# Fitting a minibinder to an archaeal SRP19

How can a small protein grip a surface that mixes exposed strand side chains, proline-rich loops and many charges? That is the problem posed by the signal recognition particle 19 kDa protein of an unclassified Candidatus Bathyarchaeota archaeon. Every structure and binding outcome here is computed, and none is tested by experiment.

Target: MMLASNSKSIMPTNRGRIMHKKDKIILWPIYFDAAKTRGQGRRVPKTLAVPSPRIDELKEAVERLGLKYEMLLEASYPKTPWLKTGALLIDRNEKKNDLVKKVAKQLLKLREKFSSK

Starting binder: PKIIEIEVDDLDDYEKVTHIVLKKLGLDEDDVLVYMRPEEDGILLEIIDIKEEIEYKVKVTSKNENQ

Predicted starting complex, target first:
């Protein structure tokens, strides 16, 4: 029960025990960006994409799908390392392509709800 | 973390720099997170391979300052 004031010296070990990242999928906003080519990073057809998707929209989409996620706000997609768009780490329970399609459809639904308000 | 130093011909093309680094390390873009910080003599790329659970600190500098 001792003092937790020494947090800088003891915290890393718990981080190592939570290293289940090999069971995770990375989702980047650029995967869903209608203004980008597939070579630039888009992973869905433009008909399933939205202009300028944001990390907060991906978070909402993933939450509506009932998925567990971790948000990494400072991370950059490798092809655009200067853009700190953030990323989501999603617990793997399906193939990445199937997950990406589900998220894309949720993003479209979210964008439709905003315009009807 | 693994500490790596790489020299490139053109530091101003960050996409190309990142591509070179990932290729040299044999890393798949689907498995990595990138954090870039500028430095006085180059850039620092912090790369986390989430599949192999390895962290890299890659200092990238220019081969030629005067091209």
């Amino acid at each position: 029960m001792m003092l937790a004031s020494n947090s800088k010296s003891i915290m890393p070990t718990n981080r190592g025990r939570i290293m289940h990242k090999k069971d995770k999928i990375i989702l980047w906003p650029i995967y869903f960006d209608a203004a980008k080519t597939r070579g630039q990073g888009r992973r869905v057809p433009k008909t399933l994409a939205v202009p300028s998707p944001r990390i907060d929209e991906l978070k909402e989409a993933v939450e509506r799908l009932g998925l567990k996620y971790e948000m990494l706000l400072e991370a950059s997609y490798p092809k655009t390392p200067w853009l700190k768009t953030g990323a989501l780490l999603i617990d793997r329970n399906e193939k990445k392509n199937d997950l990406v399609k589900k998220v894309a459809k949720q993003l479209l639904k979210l964008r439709e709800k905003f315009s009807s308000k | 973390p693994k500490i790596i130093e790489i020299e490139v011909d053109d530091l101003d093309d960050y996409e190309k720099v990142t591509h070179i680094v990932l290729k040299k390390l044999g890393l798949d873009e689907d498995d990595v997170l990138v954090y870039m910080r500028p430095e006085e003599d180059g850039i620092l790329l912090e790369i986390i391979d989430i599949k192999e659970e390895i962290e890299y600190k890659v200092k990238v500098t220019s081969k030629n300052e005067n091209q």

Each variant is compared with the reference, the best design so far. Changed residues belong to the binder, and the partners they touch belong to the target.

## Y35F+E53G

Q: Y35, in strand 2, rests on E74 and A75; E53, in strand 4, touches M19. Is Y35F+E53G predicted to improve binding, or is it a liability?

A: A severe liability, with no reliable pose. Glycine may loosen the strand, but the missing hydroxyl could also matter.

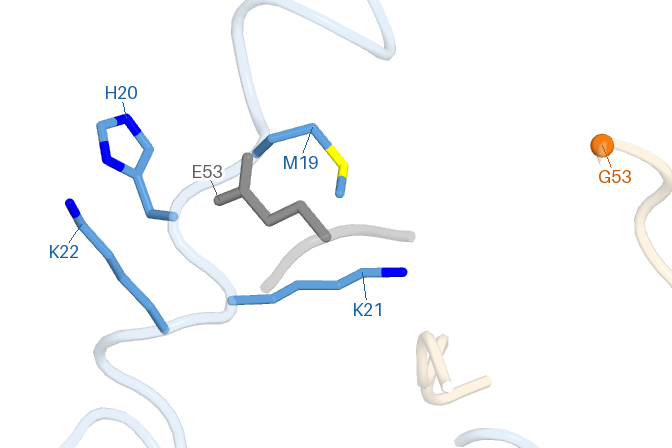
E53G on the reference pose near target M19–K22, with the old side chain gray, the new orange and target residues blue. Only one of the repeated predictions is pictured each time, with dashes for its possible hydrogen bonds; only those that persist from model to model count as bonds in the text.

## M36L+E53D

Q: M36, in strand 2, lies against P81 and W82; E53 touches M19. How does M36L+E53D rate for predicted binding?

A: Very harmful, most likely. L36 keeps only P81, and D53 just grazes H20. Branched leucine may lack methionine's reach toward W82.

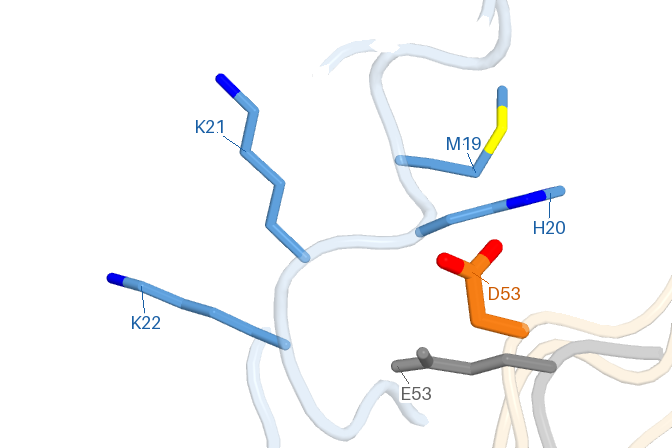
E53D near target M19–K22.

## E15Y+M36Y

Q: E15, in helix 1, touches K79 and W82; M36 meets P81 and W82. Is E15Y+M36Y expected to make the binder stickier?

A: No, far less sticky. Y15 moves to T80 and Y36 keeps both partners, but the pose shifts: binder V32 gains P78 while Y14 loses P81. Two added rings may crowd this loop.

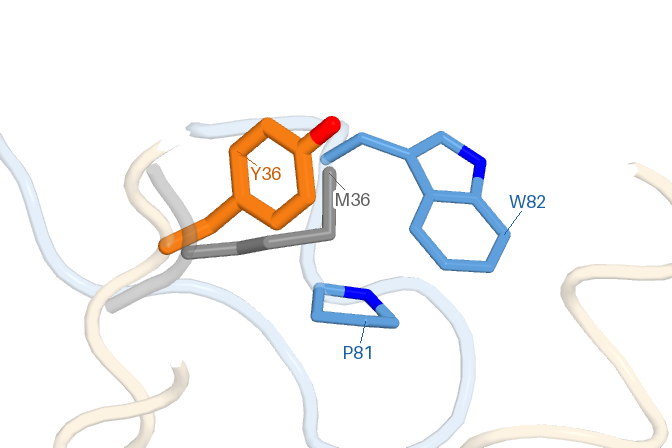
M36Y beside target P81 and W82.

## Y14F+L33R

Q: Y14, in helix 1, touches P81 and W82; L33, in strand 2, covers I26, W28 and L72. Does Y14F+L33R weaken or strengthen modelled binding?

A: It weakens it greatly, leaving placement uncertain. A long, charged arginine on that hydrophobic patch is the likelier cause.

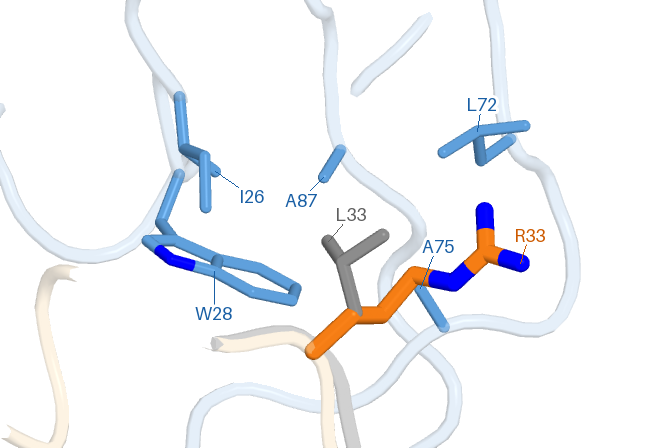
L33R on the reference pose near target I26, W28 and L72.

## T18V+E29Y

Q: T18, in helix 1, touches P78, as does loop residue E29, which also hydrogen-bonds to Y77. Is T18V+E29Y a predicted improvement or a liability?

A: An improvement, and the new reference. In a shifted pose, V18 spans P78 and P81, Y29 meets P78 and K79, and binder I50 gains L89. More nonpolar surface plausibly suits the prolines.

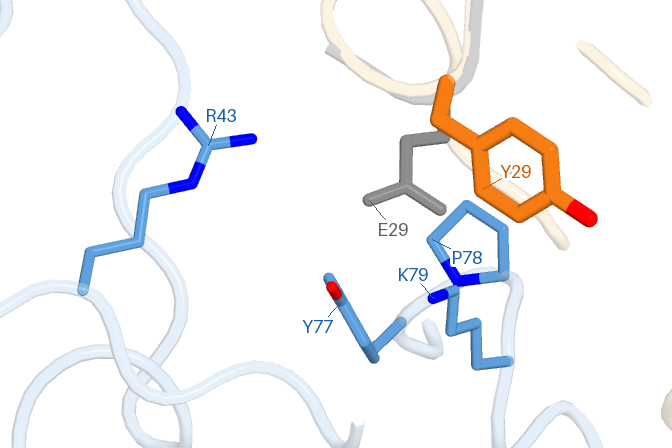
E29Y near target Y77, P78 and K79.

## L33A+I50A+K51R

Q: L33 covers I26, W28 and L72. In a loop, I50 touches K24, I26 and L89, and K51 grazes K21. How does L33A+I50A+K51R rate for predicted binding?

A: Beneficial, most likely, and all three carry forward. A33 keeps only W28; A50 keeps K24 and I26, adding a backbone hydrogen bond with K24. R51 forms a salt bridge with D23, though it lies against like-charged R92.

The pose shifts: binder D30 engages K96 more fully, D31 pairs with R92, and Y14 loses P81. Smaller side chains may let the backbones approach.

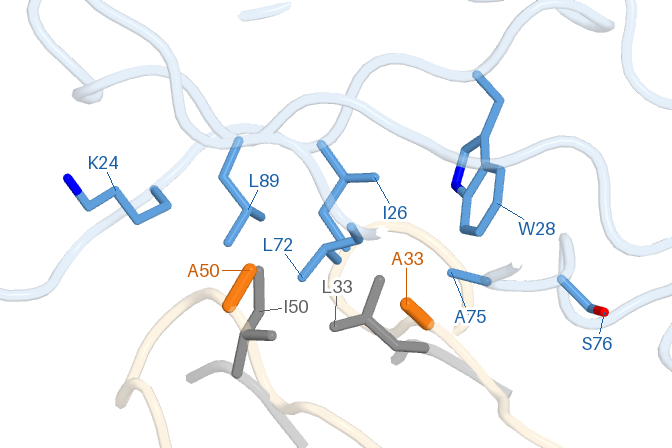
I50A and L33A near target K24, I26, W28 and L72.

## Y14Q+E15K

Q: Y14 now touches W82, and E15 touches K79. Is Y14Q+E15K expected to make the binder stickier?

A: No, about equally sticky, so the reference stands. Q14 brushes P81 and W82, and K15 still meets K79. This end of the helix seems tolerant.

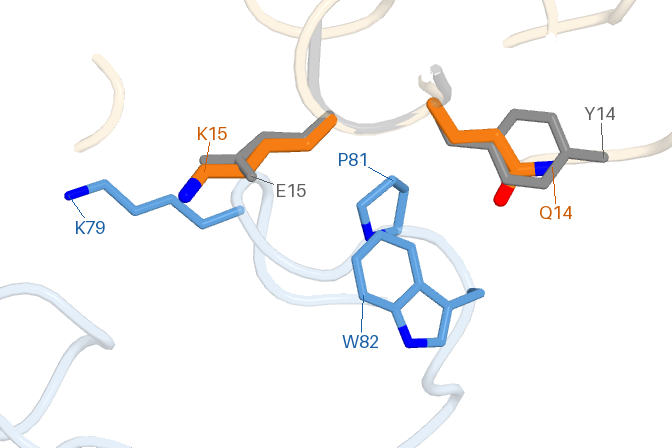
E15K and Y14Q near target K79, P81 and W82.

## D30L+A50S

Q: Loop residue D30 forms salt bridges with R43 and K96; A50 bonds to K24's backbone and touches I26. Does D30L+A50S weaken or strengthen modelled binding?

A: Neither; it is steady, and the reference stays. L30 only skims Y31, R43 and K96, while S50 adds a hydrogen bond to K24's backbone. That may offset the lost bridges, or they may contribute little.

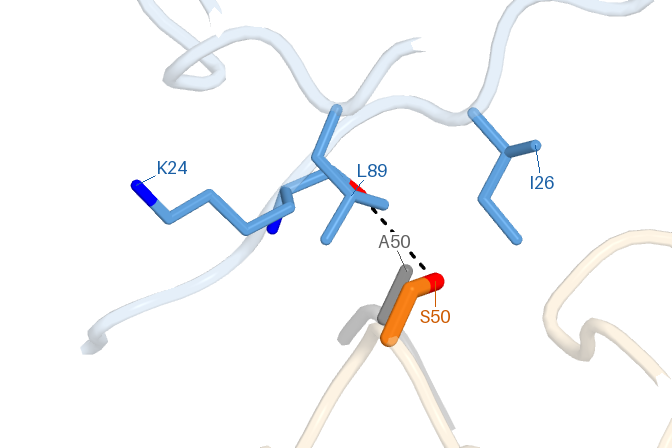
A50S near target K24, I26 and L89.

## Y29E+I48Y+E52S+E53D

Q: Y29 touches P78 and K79, while I48, in strand 3, has no lasting partner. Loop residue E52 grazes K22, and E53 rests on it. Is Y29E+I48Y+E52S+E53D a predicted improvement or a liability?

A: An improvement, and the new reference. Y48 reaches L89, and E29 keeps both partners while forming a salt bridge with K79, as binder E15 now does too. S52 brushes K21, and D53 disengages. Binder Y14 regains P81, while Y35 loses a hydrogen bond to L73's backbone. Charge pairing and hydrophobic cover probably share the credit.

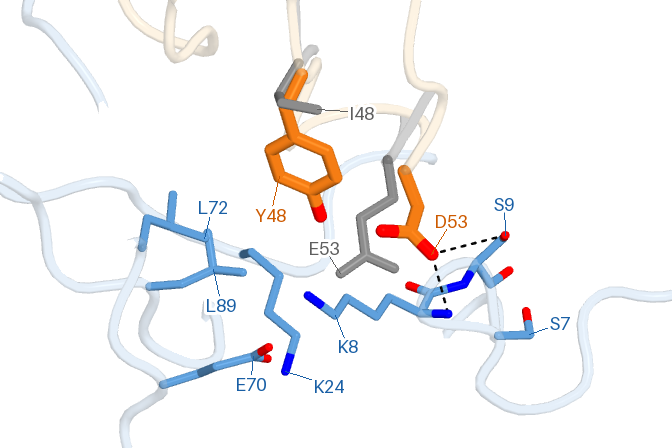
E53D and I48Y near target K24, L72 and L89.

## E15N+V34E+M36Y

Q: E15 pairs with K79, and M36 meets P81 and W82. V34, in strand 2, touches P78 and bonds backbone to backbone with S76. How does E15N+V34E+M36Y rate for predicted binding?

A: Very harmful, most likely; no convincing complex emerges. Charge beside P78 or bulk at 36 could disrupt the strand's fit.

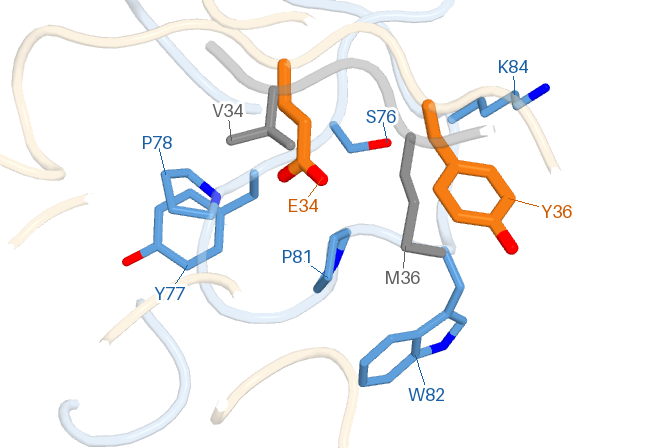
V34E and M36Y on the reference pose near target S76, P78, P81 and W82.

## A33F+V34H+A50W

Q: A33 touches W28, V34 meets S76 and P78, and A50 meets K24 and I26. Is A33F+V34H+A50W expected to make the binder stickier?

A: No, far less sticky, with no dependable pose. Three rings probably overfill these close contacts.

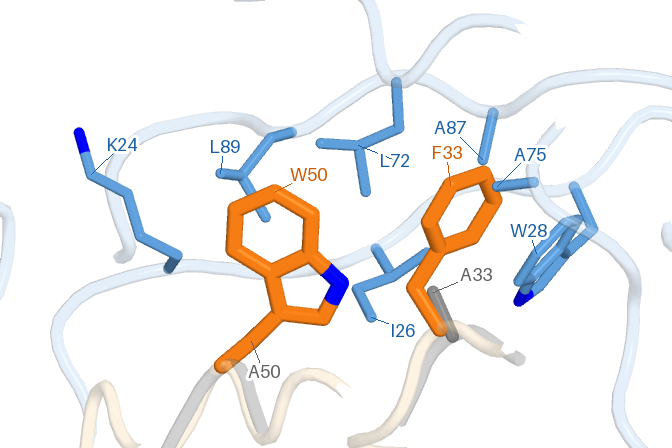
A50W and A33F on the reference pose near target K24, I26 and W28.

## E29A+V34E

Q: E29 pairs with K79, and both it and V34 touch P78. Does E29A+V34E weaken or strengthen modelled binding?

A: It weakens it greatly. A29 only grazes P78; E34 keeps the S76 bond but trades P78 for P81. Binder D30 gains a hydrogen bond to target Y31, but binder E15 loses its salt bridge and M36 loses W82. Uncovering P78 is a plausible cost.

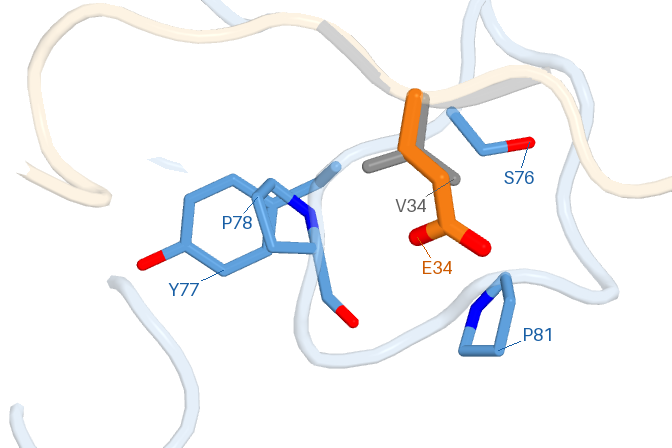
V34E near target S76, P78 and P81.

## M36V+R51M+D53S

Q: M36 meets P81 and W82, R51 now only skims K21–D23, and D53 is free. Is M36V+R51M+D53S a predicted improvement or a liability?

A: A liability. M51 gains D23 and S53 gains K21, but V36 misses W82 and binder E15 loses its salt bridge. Like leucine, valine may be too short.

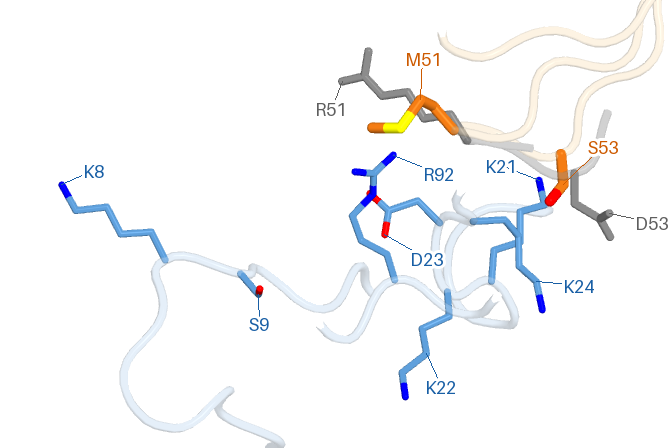
R51M and D53S near target K21, K22 and D23.

## Y48W+A50R

Q: Y48 rests on L89, and A50 on K24 and I26. How does Y48W+A50R rate for predicted binding?

A: Harmful, most likely. W48 adds L72, and R50 hydrogen-bonds to K24's backbone but sits near R92. The pose shifts, costing binder E29 its packing with K79 and D30 its bridge to K96. Bulk or repulsion may be responsible.

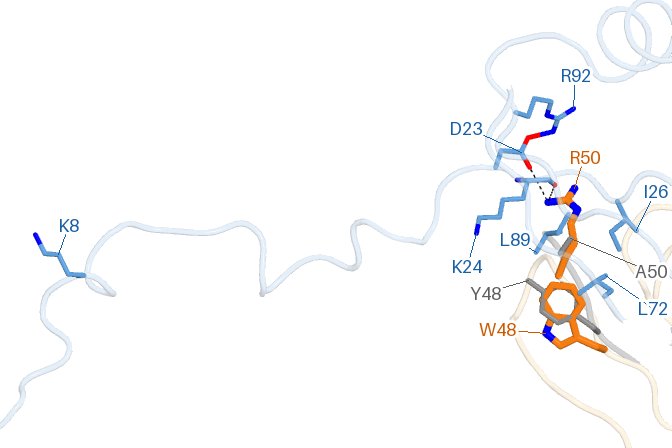
A50R and Y48W near target K24, L72, L89 and R92.

## E29M+Y48F+D53N

Q: E29 touches P78 and pairs with K79, Y48 rests on L89, and D53 is free. Is E29M+Y48F+D53N expected to make the binder stickier?

A: No, about equally sticky; the reference stands. M29 and F48 keep the packing, N53 brushes K24, and both salt bridges to K79 disappear. Packing may matter more here than charge.

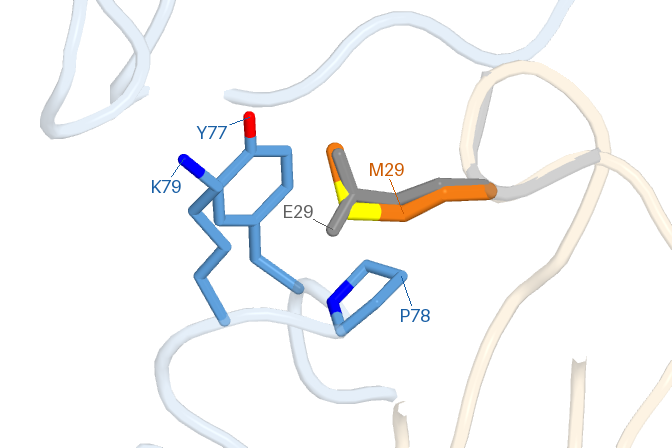
E29M near target Y77, P78 and K79.

## A33S+S52P

Q: A33 touches W28, and S52 grazes K21. Does A33S+S52P weaken or strengthen modelled binding?

A: It weakens it greatly. S33 still meets W28 and P52 has no partner, so contacts explain little. Proline may strain the loop, or the hydroxyl may suit W28 poorly.

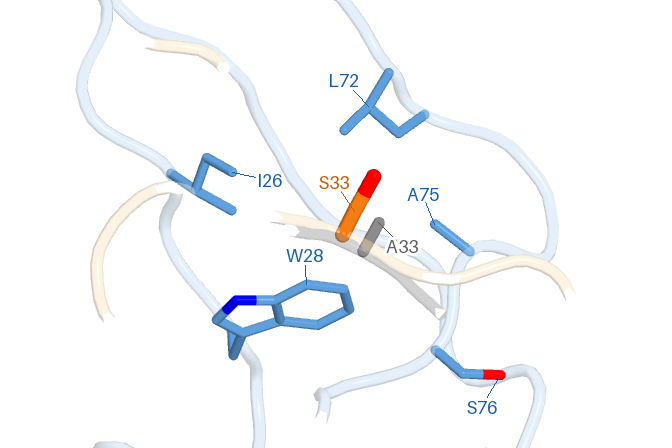
A33S near target I26, W28 and L72.

## D30E+Y35W+R51N

Q: D30 pairs with R43 and K96, Y35 rests on E74 and A75, and R51 skims K21–D23. Is D30E+Y35W+R51N a predicted improvement or a liability?

A: Neither; it is neutral and is not kept. E30 retains both bridges, W35 adds L72 and a hydrogen bond to L73's backbone, and N51 meets K22. Binder Y14 loses P81 and E15 its bridge, perhaps cancelling the gains.

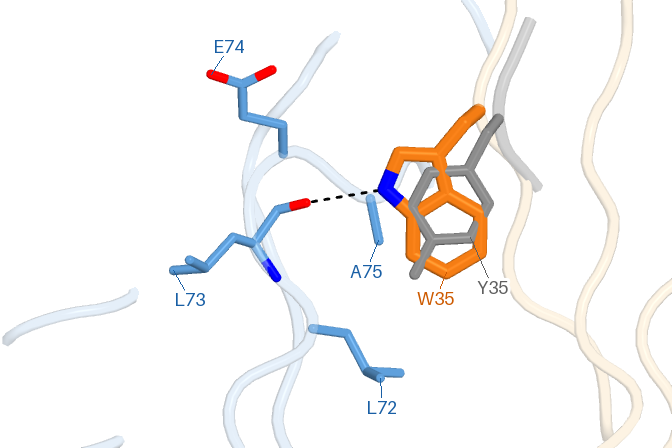
Y35W near target L72–A75.

## What the target asks of a binder

The best design carries T18V+L33A+I48Y+I50A+K51R+E52S+E53D. Its modelled interface is confident, and its predicted binding is far better than the start's.

Final binder: PKIIEIEVDDLDDYEKVVHIVLKKLGLDEDDVAVYMRPEEDGILLEIYDARSDIEYKVKVTSKNENQ

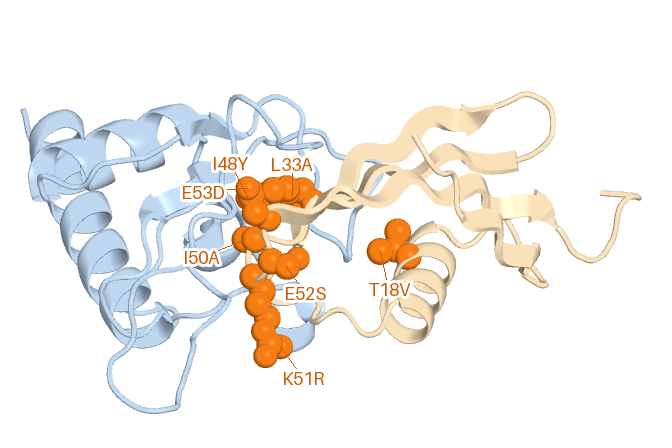
The final complex, target pale blue and binder pale orange, with side chains changed from the start as orange spheres.

Since changes come in groups, each position's role is inferred. The predictions favor a binder strand with V34 bonded to target S76 and covering P78, a tyrosine or tryptophan at 35 over E74 and A75, and flexible M36 reaching P81 and W82. Binder V18 and a long side chain at 29 also cover the proline loop.

They favor alanine at 33 against target W28, a small residue at 50 beside K24 and I26, and an aromatic ring at 48 over L89. Acids at binder 15, 29, 30 and 31 complement target K79, R43, K96 and R92, though the bridges from the first three appear dispensable.

The modelled results argue against large or polar residues at 33, glutamate or histidine at 34, bulk at 50, replacing M36, and possibly proline at 52 or glycine at 53.